Designing a nanobody against a helix-turn-helix domain-containing protein

Target sequence: MSKEGAAGVSKTRTSFYRRLYLAHLIATGTDTVVAIMAATGMPRRTAQDTLSALAELDLLCEFEQTPGARHQQGHYRISDWGPINPAWVAAHIDQIRQTLGYP

Starting nanobody, numbered sequentially along the chain: QVQLQESGGGLVQAGGSLRLSCAASGTSGIIPRMGWYRQAPGKEREFVAAIGYLGITSYADSVKGRFTISRDNAKNTVYLQMNSLKPEDTAVYYCAVRALDTVTYLTYDYWGQGTQVTVSS

Co-folded model of the target and the binder:
């Protein structure tokens, strides 16, 4: 039996909350993979997968490449929240963080 | 509408230092991202440095170790300390901010007028 996220929290809830949390972090200035890893402790692959998965919520998150950068320097930006209520996410961000076990 | 005021540019000899400042007004909300770009004559505007709301920084390779970006969130002001200046740092330096609309949680980009930095040999 694998350890399902935090004990007693479904994989569906954990996956959904992680996407909400990353969208909030991006909107409020934690907007690179490195910054997300530093703020949450999540592995790079998890951060990249979660960023890719935001589209499953009809949430539009775009990568903006730094002008003139040779390597892939850039940052992410939320350009459309779709059906997600960002004010609700912000009001409940501590609950979301605690459910995910992030610092 | 966010308004940006740059200051601190000027003429300096190679090896010298300058400190740029940019104050953002017209919003009391979070400014998630603040930064500096520069444009030399005949060249494309290029990224110099940026700092997020939580203080995480990024730098162009050409300025790492010489330039330090910082911000004062209480004053909505970003600073660029430029040390060990070289003639190739000569450019117009533009302040750029990404401000958050607290109703929509979408961001909008704003640019300053620019301040000239000239580094003589």
């Amino acid at each position: 039996m694998s350890k399902e996220g935090a004990a007693g929290v479904s994989k569906t809830r954990t996956s959904f909350y992680r996407r909400l949390y990353l969208a909030h972090l991006i909107a409020t200035g934690t907007d690179t993979v490195v910054a997300i890893m530093a703020a949450t402790g999540m592995p790079r692959r998890t951060a990249q997968d979660t960023l890719s998965a935001l589209a499953e919520l009809d949430l539009l998150c775009e990568f903006e490449q730094t002008p003139g950068a040779r390597h892939q320097q850039g940052h992410y930006r939320i350009s459309d929240w779709g059906p997600i209520n960002p004010a609700w996410v912000a009001a409940h961000i501590d609950q979301i963080r605690q459910t995910l076990g992030y610092p | 509408q966010v308004q940006l005021q740059e200051s601190g540019g000027g003429l300096v000899q190679a090896g010298g230092s300058l400190r740029l400042s940019c104050a953002a007004s017209g919003t009391s909300g979070i400014i998630p991202r603040m930064g500096w770009y520069r444009q030399a004559p005949g060249k494309e505007r290029e990224f110099v440095a940026a700092i997020g709301y939580l203080g995480i920084t990024s730098y162009a390779d050409s300025v790492k170790g010489r330039f330090t970006i910082s911000r004062d969130n209480a004053k909505n002001t970003v600073y660029l300390q430029m040390n060990s200046l070289k003639p190739e740092d000569t450019a117009v330096y533009y302040c750029a901010v990404r401000a958050l609309d607290t109703v929509t949680y979408l961001t909008y980009d704003y640019w300053g007028q620019g301040t000239q930095v000239t580094v003589s040999s």

All structures here are computed, so every effect on binding is a prediction and not a measurement.

1. Evaluate Ile56Pro in the binder's CDR2: better binder, worse binder, or equivalent? Prediction: better binder. Ile56 rests against the target's Ala35, whereas proline keeps no steady contact. Contacts do not explain the gain, though proline's restricted backbone may steady the loop. This candidate becomes the parent sequence.

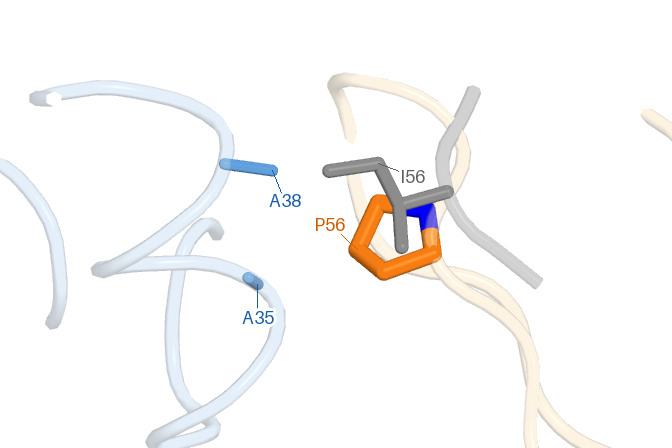
Ile56Pro near target Ala35 and Ala38, with the old side chain gray, the new one orange and target residues blue. Throughout, dashed lines are the polar contacts of just the one model drawn; the discussion ignores those that don't recur across predictions.

2. What is the binding consequence of Tyr105Trp together with Thr107Glu, both in CDR3? Prediction: greatly reduced binding. In the parent sequence, Tyr105 lies against target Trp81, Pro86, Ala87 and Ala90 and makes a backbone hydrogen bond with Trp81, while Thr107 hydrogen-bonds to target Arg77. The candidate cannot be placed reliably on the target, and neither edit can be blamed alone. Both are dropped.

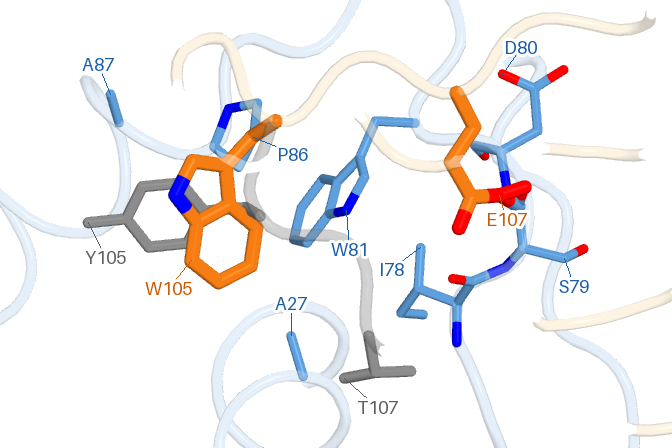
Tyr105Trp and Thr107Glu, with target residues including Trp81, Pro86 and Ala87.

3. Does Arg33Ser in CDR1 gain or lose affinity compared with the parent sequence? Prediction: it loses a great deal. Arg33 forms a salt bridge with target Asp31 and leans on target His75. Serine has neither the charge nor the reach to do this, which probably explains why no dependable binding arrangement emerges. Arginine stays.

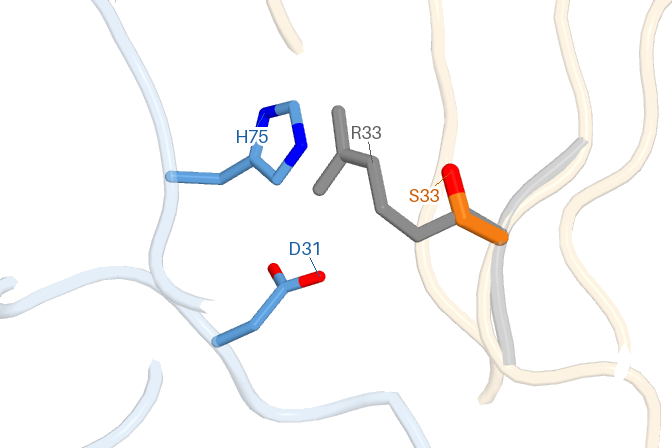
Arg33Ser laid onto the parent's pose, beside target Asp31 and His75.

4. If Leu106Phe were made in CDR3, would binding suffer? Prediction: yes, severely. Leu106 nestles against target Ile78, Ser79 and Trp81. Phenylalanine is also hydrophobic, yet leaves the complex without a trustworthy model, suggesting that shape matters at this spot. The edit is discarded.

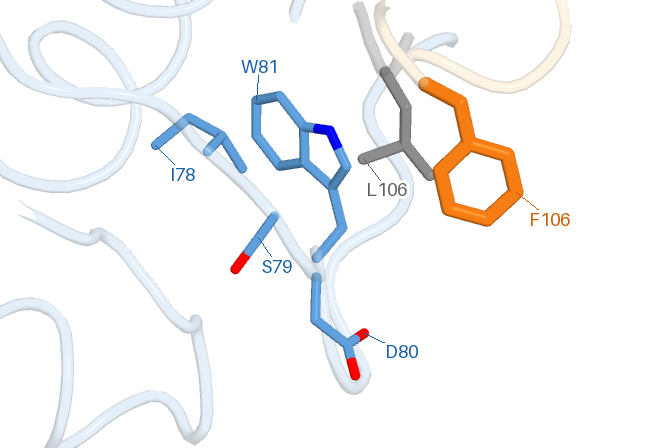
Leu106Phe laid onto the parent's pose, beside target Ile78, Ser79 and Trp81.

5. Gain, loss or no change from Tyr108Asp in CDR3? Prediction: essentially no change. Tyrosine only grazes target Arg77, and aspartate does the same, forming no salt bridge despite its opposite charge. The parent sequence keeps Tyr108.

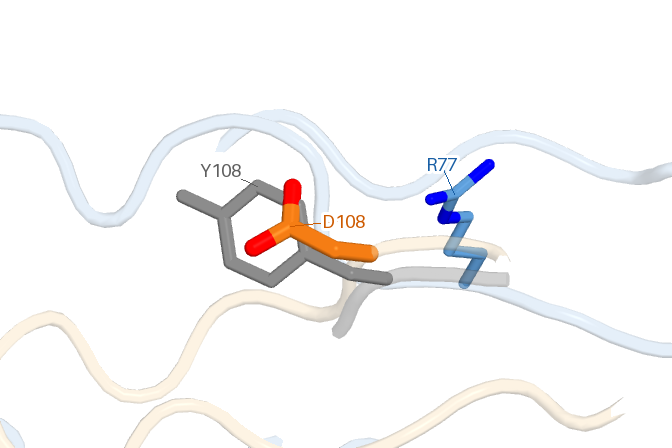
Tyr108Asp near target Arg77.

6. Is Ser58Glu in CDR2 a better, worse or equivalent binder? Prediction: better binder. Serine scarcely reaches target Gln73. Glutamate hydrogen-bonds to target Thr66 and His75, including the His75 backbone, and lies along Gln73 and Gly74. A longer hydrogen-bond acceptor seems to bridge a gap here. The binder's Tyr53 also gains packing and a backbone hydrogen bond with target Gly29. Glu58 joins the parent sequence.

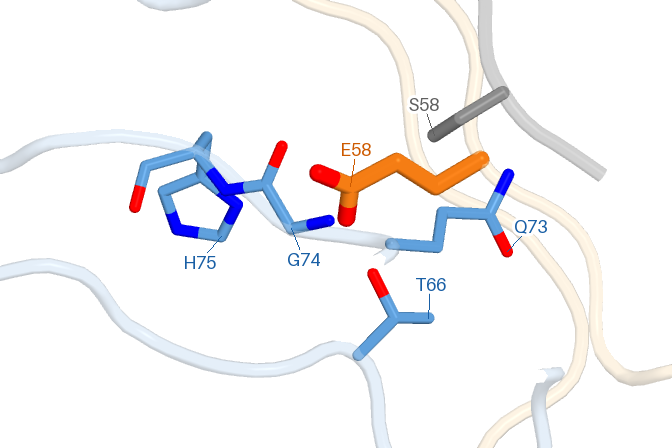
Ser58Glu with target Thr66, Gln73, Gly74 and His75.

7. What does Pro32Thr in CDR1 mean for binding? Prediction: enhanced binding. Proline touches target Ala27 and Thr28; threonine touches Thr28 and Gly29, and the binder's Leu100 takes up Ala27. Some CDR2 contacts go, including Tyr53's backbone bond to Gly29, so the advantage may come from a better overall seating around the end of this target helix. Thr32 is carried forward.

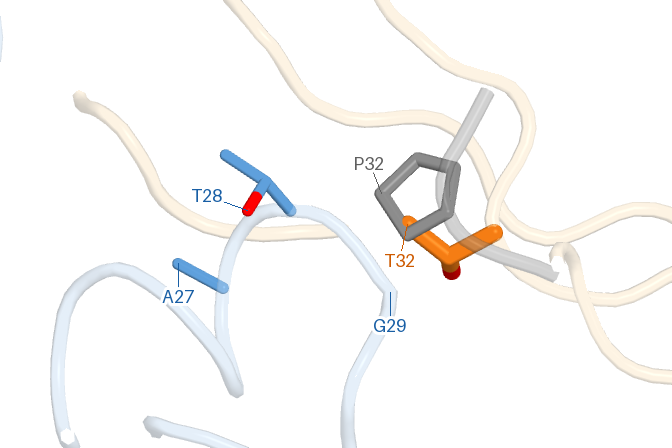
Pro32Thr with target Ala27, Thr28 and Gly29.

8. Does Tyr105Phe gain or lose affinity? Prediction: neither; affinity is roughly conserved. Phenylalanine keeps the backbone bond to target Trp81 and the packing against Trp81, Pro86, Ala87 and Ala90, although binder Leu100 slips off target Ala27. The tyrosine hydroxyl appears dispensable. The parent sequence is unchanged.

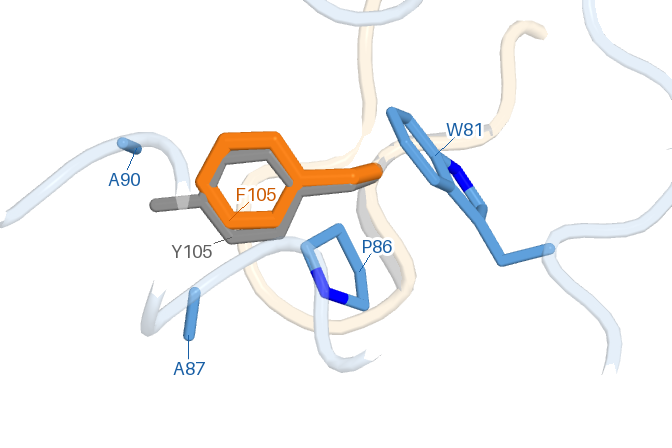
Tyr105Phe with target Trp81, Pro86, Ala87 and Ala90.

9. Would binding suffer with Tyr105Thr? Prediction: yes, badly. The model no longer finds a convincing complex. Since phenylalanine is tolerated, the likely cause is loss of the ring: threonine is too small to cover the nonpolar patch from target Trp81 to Ala90. The edit is set aside.

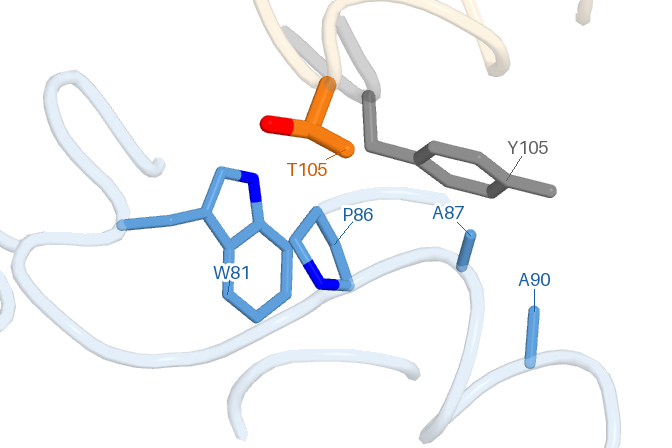
Tyr105Thr laid onto the parent's pose, beside target Trp81, Pro86, Ala87 and Ala90.

10. Gain, loss or no change from Tyr108Ala? Prediction: a large loss. Like tyrosine, alanine hardly meets target Arg77. Elsewhere, binder Asp109 loses its salt bridge to Arg77 and Leu100 leaves target Ala27, while Glu58 adds contacts. The effect may be indirect, through the shape of CDR3, but the contacts at position 108 do not reveal why aspartate is tolerated and alanine is not. Tyr108 stays.

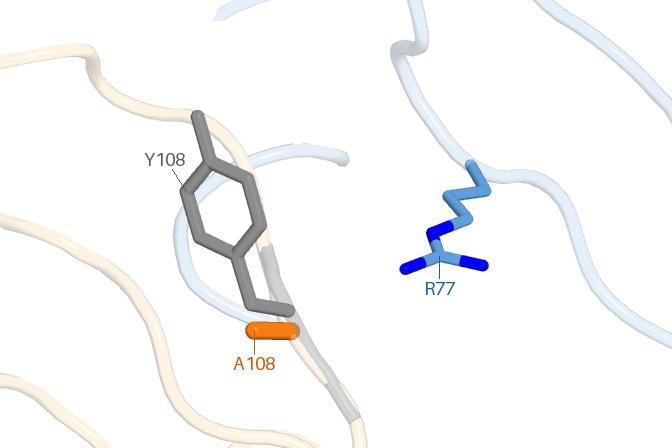
Tyr108Ala near target Arg77.

11. Evaluate Thr107Asp: better binder, worse binder, or equivalent? Prediction: a much worse binder. Threonine hydrogen-bonds to target Arg77 through both backbone and side chain, and aspartate trades these bonds for a salt bridge. Binder Arg98 also loses its hydrogen bond to target His75 and its packing on Arg77. The new charge pair apparently cannot repay the disturbance to this network, and Thr107 is retained.

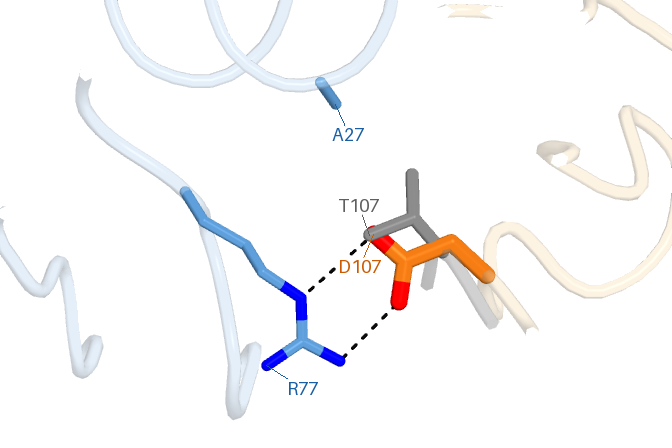
Thr107Asp with target Arg77 and Ala27.

12. What is the binding consequence of Leu106Thr? Prediction: sharply reduced binding. The shorter, polar threonine gives up leucine's hold on target Ile78, Ser79 and Trp81. The binder's Tyr105 loses its backbone bond to Trp81, and its Arg98 loses the bond to target His75, so Leu106 probably helps seat the whole loop. New CDR2 contacts do not compensate, and the edit is dropped.

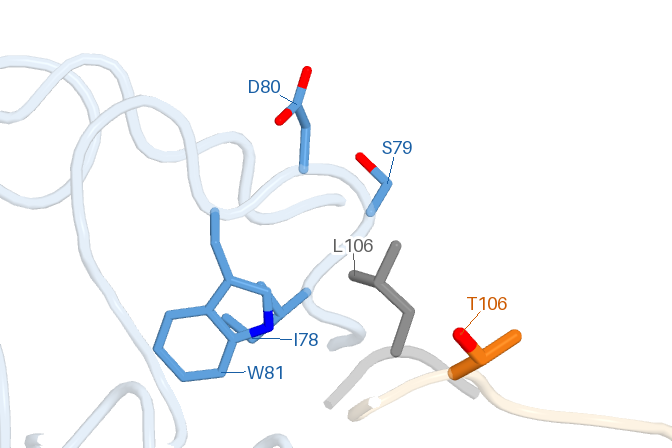
Leu106Thr with target Ile78, Ser79 and Trp81.

13. Is affinity gained or lost with Tyr53Phe in CDR2? Prediction: neither; it is about the same. Both rings rest on target Gly29, whose lack of a side chain allows a close approach, and the hydroxyl seems to add little. The parent sequence keeps tyrosine.

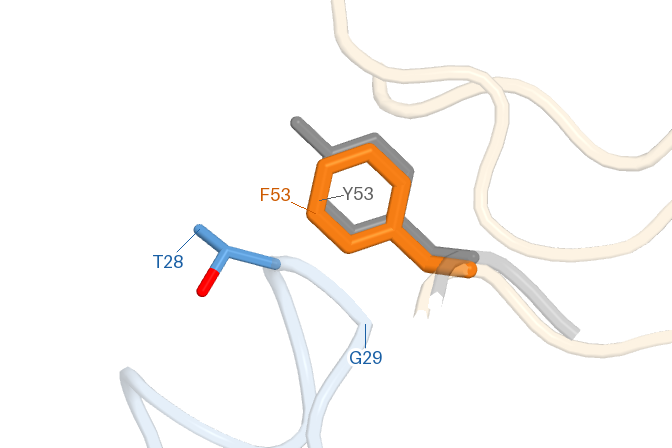
Tyr53Phe with target Thr28 and Gly29.

14. If Leu106Trp were made, would binding suffer? Prediction: yes, heavily. Despite its size, tryptophan makes no lasting contact where leucine meets target Ile78, Ser79 and Trp81. The same neighboring hydrogen bonds disappear as with threonine. Both larger and smaller residues thus seem to unseat CDR3, and leucine stays.

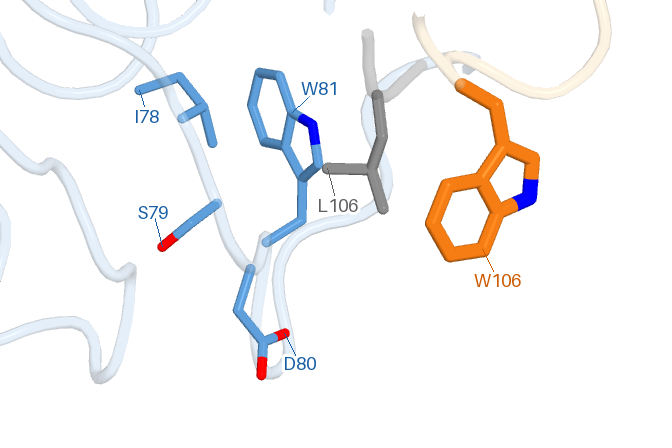
Leu106Trp with target Ile78, Ser79 and Trp81.

15. Gain, loss or no change from Leu106Val? Prediction: loss, though milder than with the other replacements here. Valine still touches target Ser79 but no longer Ile78 or Trp81. It keeps leucine's aliphatic character and, being one carbon shorter, probably lacks the reach. The edit is not kept.

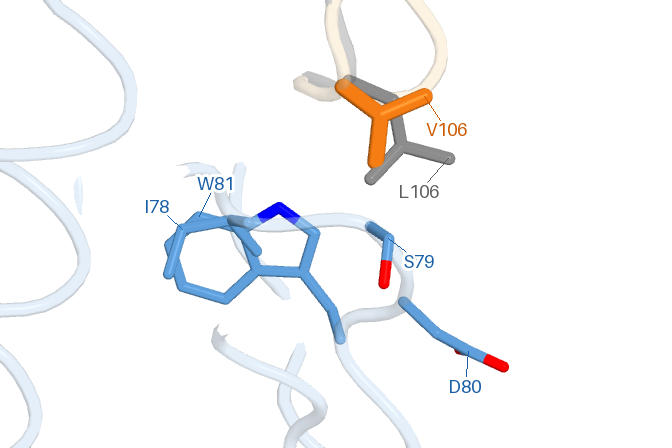
Leu106Val with target Ile78, Ser79 and Trp81.

16. Is Tyr53Lys together with Thr107Ile a better, worse or equivalent binder? Prediction: a far worse binder. Lys53 stays against target Gly29 and adds a hydrogen bond to the backbone of target Thr28. Ile107 touches target Arg77 but loses threonine's hydrogen bonds, and binder Arg98 and Tyr105 lose their bonds to target His75 and Trp81. The damage resembles that from Thr107Asp, which points toward position 107, but neither edit is tested alone. Both are discarded.

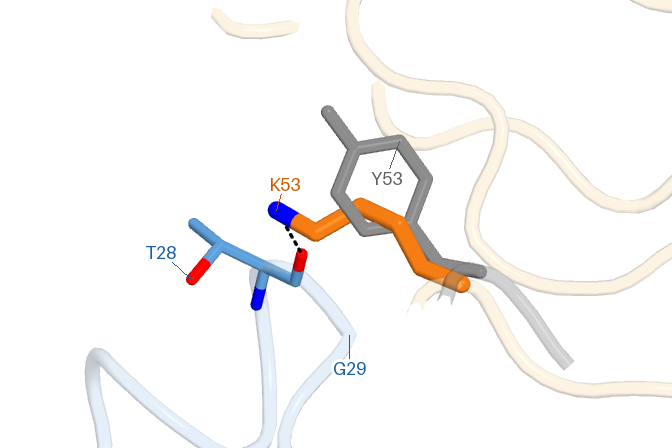
Tyr53Lys with target Thr28 and Gly29.

17. What do Leu54Trp in CDR2 and Tyr105Trp in CDR3 together mean for binding? Prediction: enhanced binding. Trp54 keeps leucine's packing on target Thr30 and adds a hydrogen bond to it. Trp105 preserves the backbone bond to target Trp81 and the packing on Trp81, Pro86 and Ala90, exchanging Ala87 for His24. Binder Leu100 also reaches target Thr28. Either larger ring could supply the gain, and both enter the parent sequence. Tolerance of Trp105 suggests that Thr107Glu was the problem in candidate 2, although the parent sequence differed then.

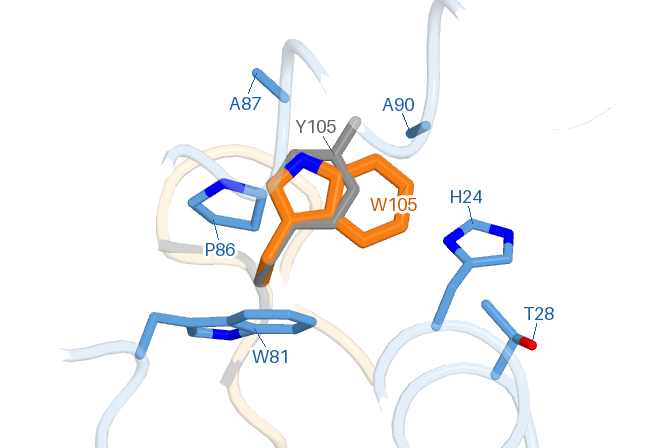
Tyr105Trp with target residues including His24, Trp81, Pro86 and Ala90.

18. Does Thr57Leu in CDR2 gain or lose affinity? Prediction: neither; affinity is largely conserved. Threonine only brushes target Gln73, while Leu57 makes a hydrogen bond to it through the binder's backbone. That bond brings no evident benefit, and Thr57 stays.

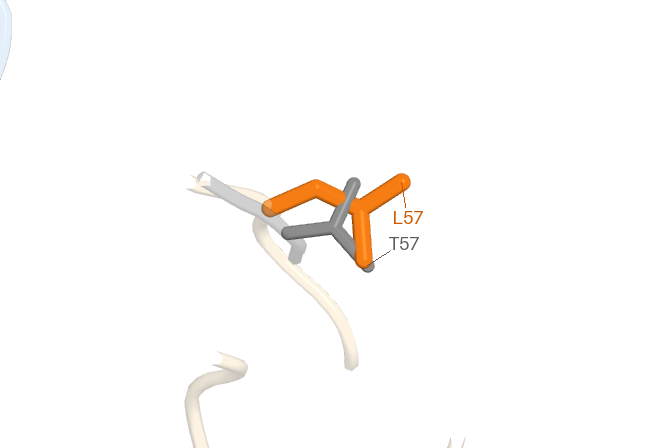
Thr57Leu, with no target residue close enough to be drawn.

The best design is candidate 17, carrying Pro32Thr, Leu54Trp, Ile56Pro, Ser58Glu and Tyr105Trp. Its interface is modelled with confidence, and it is predicted to bind far better than the starting nanobody.

Final sequence: QVQLQESGGGLVQAGGSLRLSCAASGTSGIITRMGWYRQAPGKEREFVAAIGYWGPTEYADSVKGRFTISRDNAKNTVYLQMNSLKPEDTAVYYCAVRALDTVTWLTYDYWGQGTQVTVSS

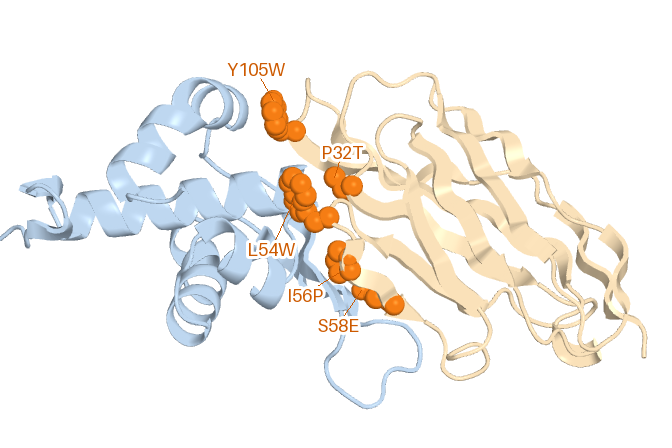
The final complex, with the target pale blue, the binder pale orange and side chains that differ from the start as orange spheres.

The predictions favor a binder whose CDR3 fits closely along the target from Arg77 to Trp81. Binder position 105 needs an aromatic ring for the patch around target Trp81, Pro86 and Ala90. Position 106 prefers leucine over every alternative tried, and position 107 favors threonine, hydrogen-bonded to target Arg77. Binder Arg98 and Asp109 flank them, forming salt bridges with target Glu64 and Arg77 respectively.

Beyond CDR3, the models favor arginine at binder position 33 facing target Asp31, and glutamate at 58 reaching target Thr66 and His75. Threonine at 32 and an aromatic ring at 53 suit the surface at target Thr28 and Gly29. Proline is favored at 56, and tryptophan at 54 fits against target Thr30, though its benefit is seen only alongside Trp105.

The predictions argue against serine at binder position 33, threonine at 105, a larger or smaller residue at 106 and alanine at 108. They also discourage an acidic residue at 107: even with an arginine opposite, a new salt bridge there is expected to be worth less than the hydrogen bonds it displaces.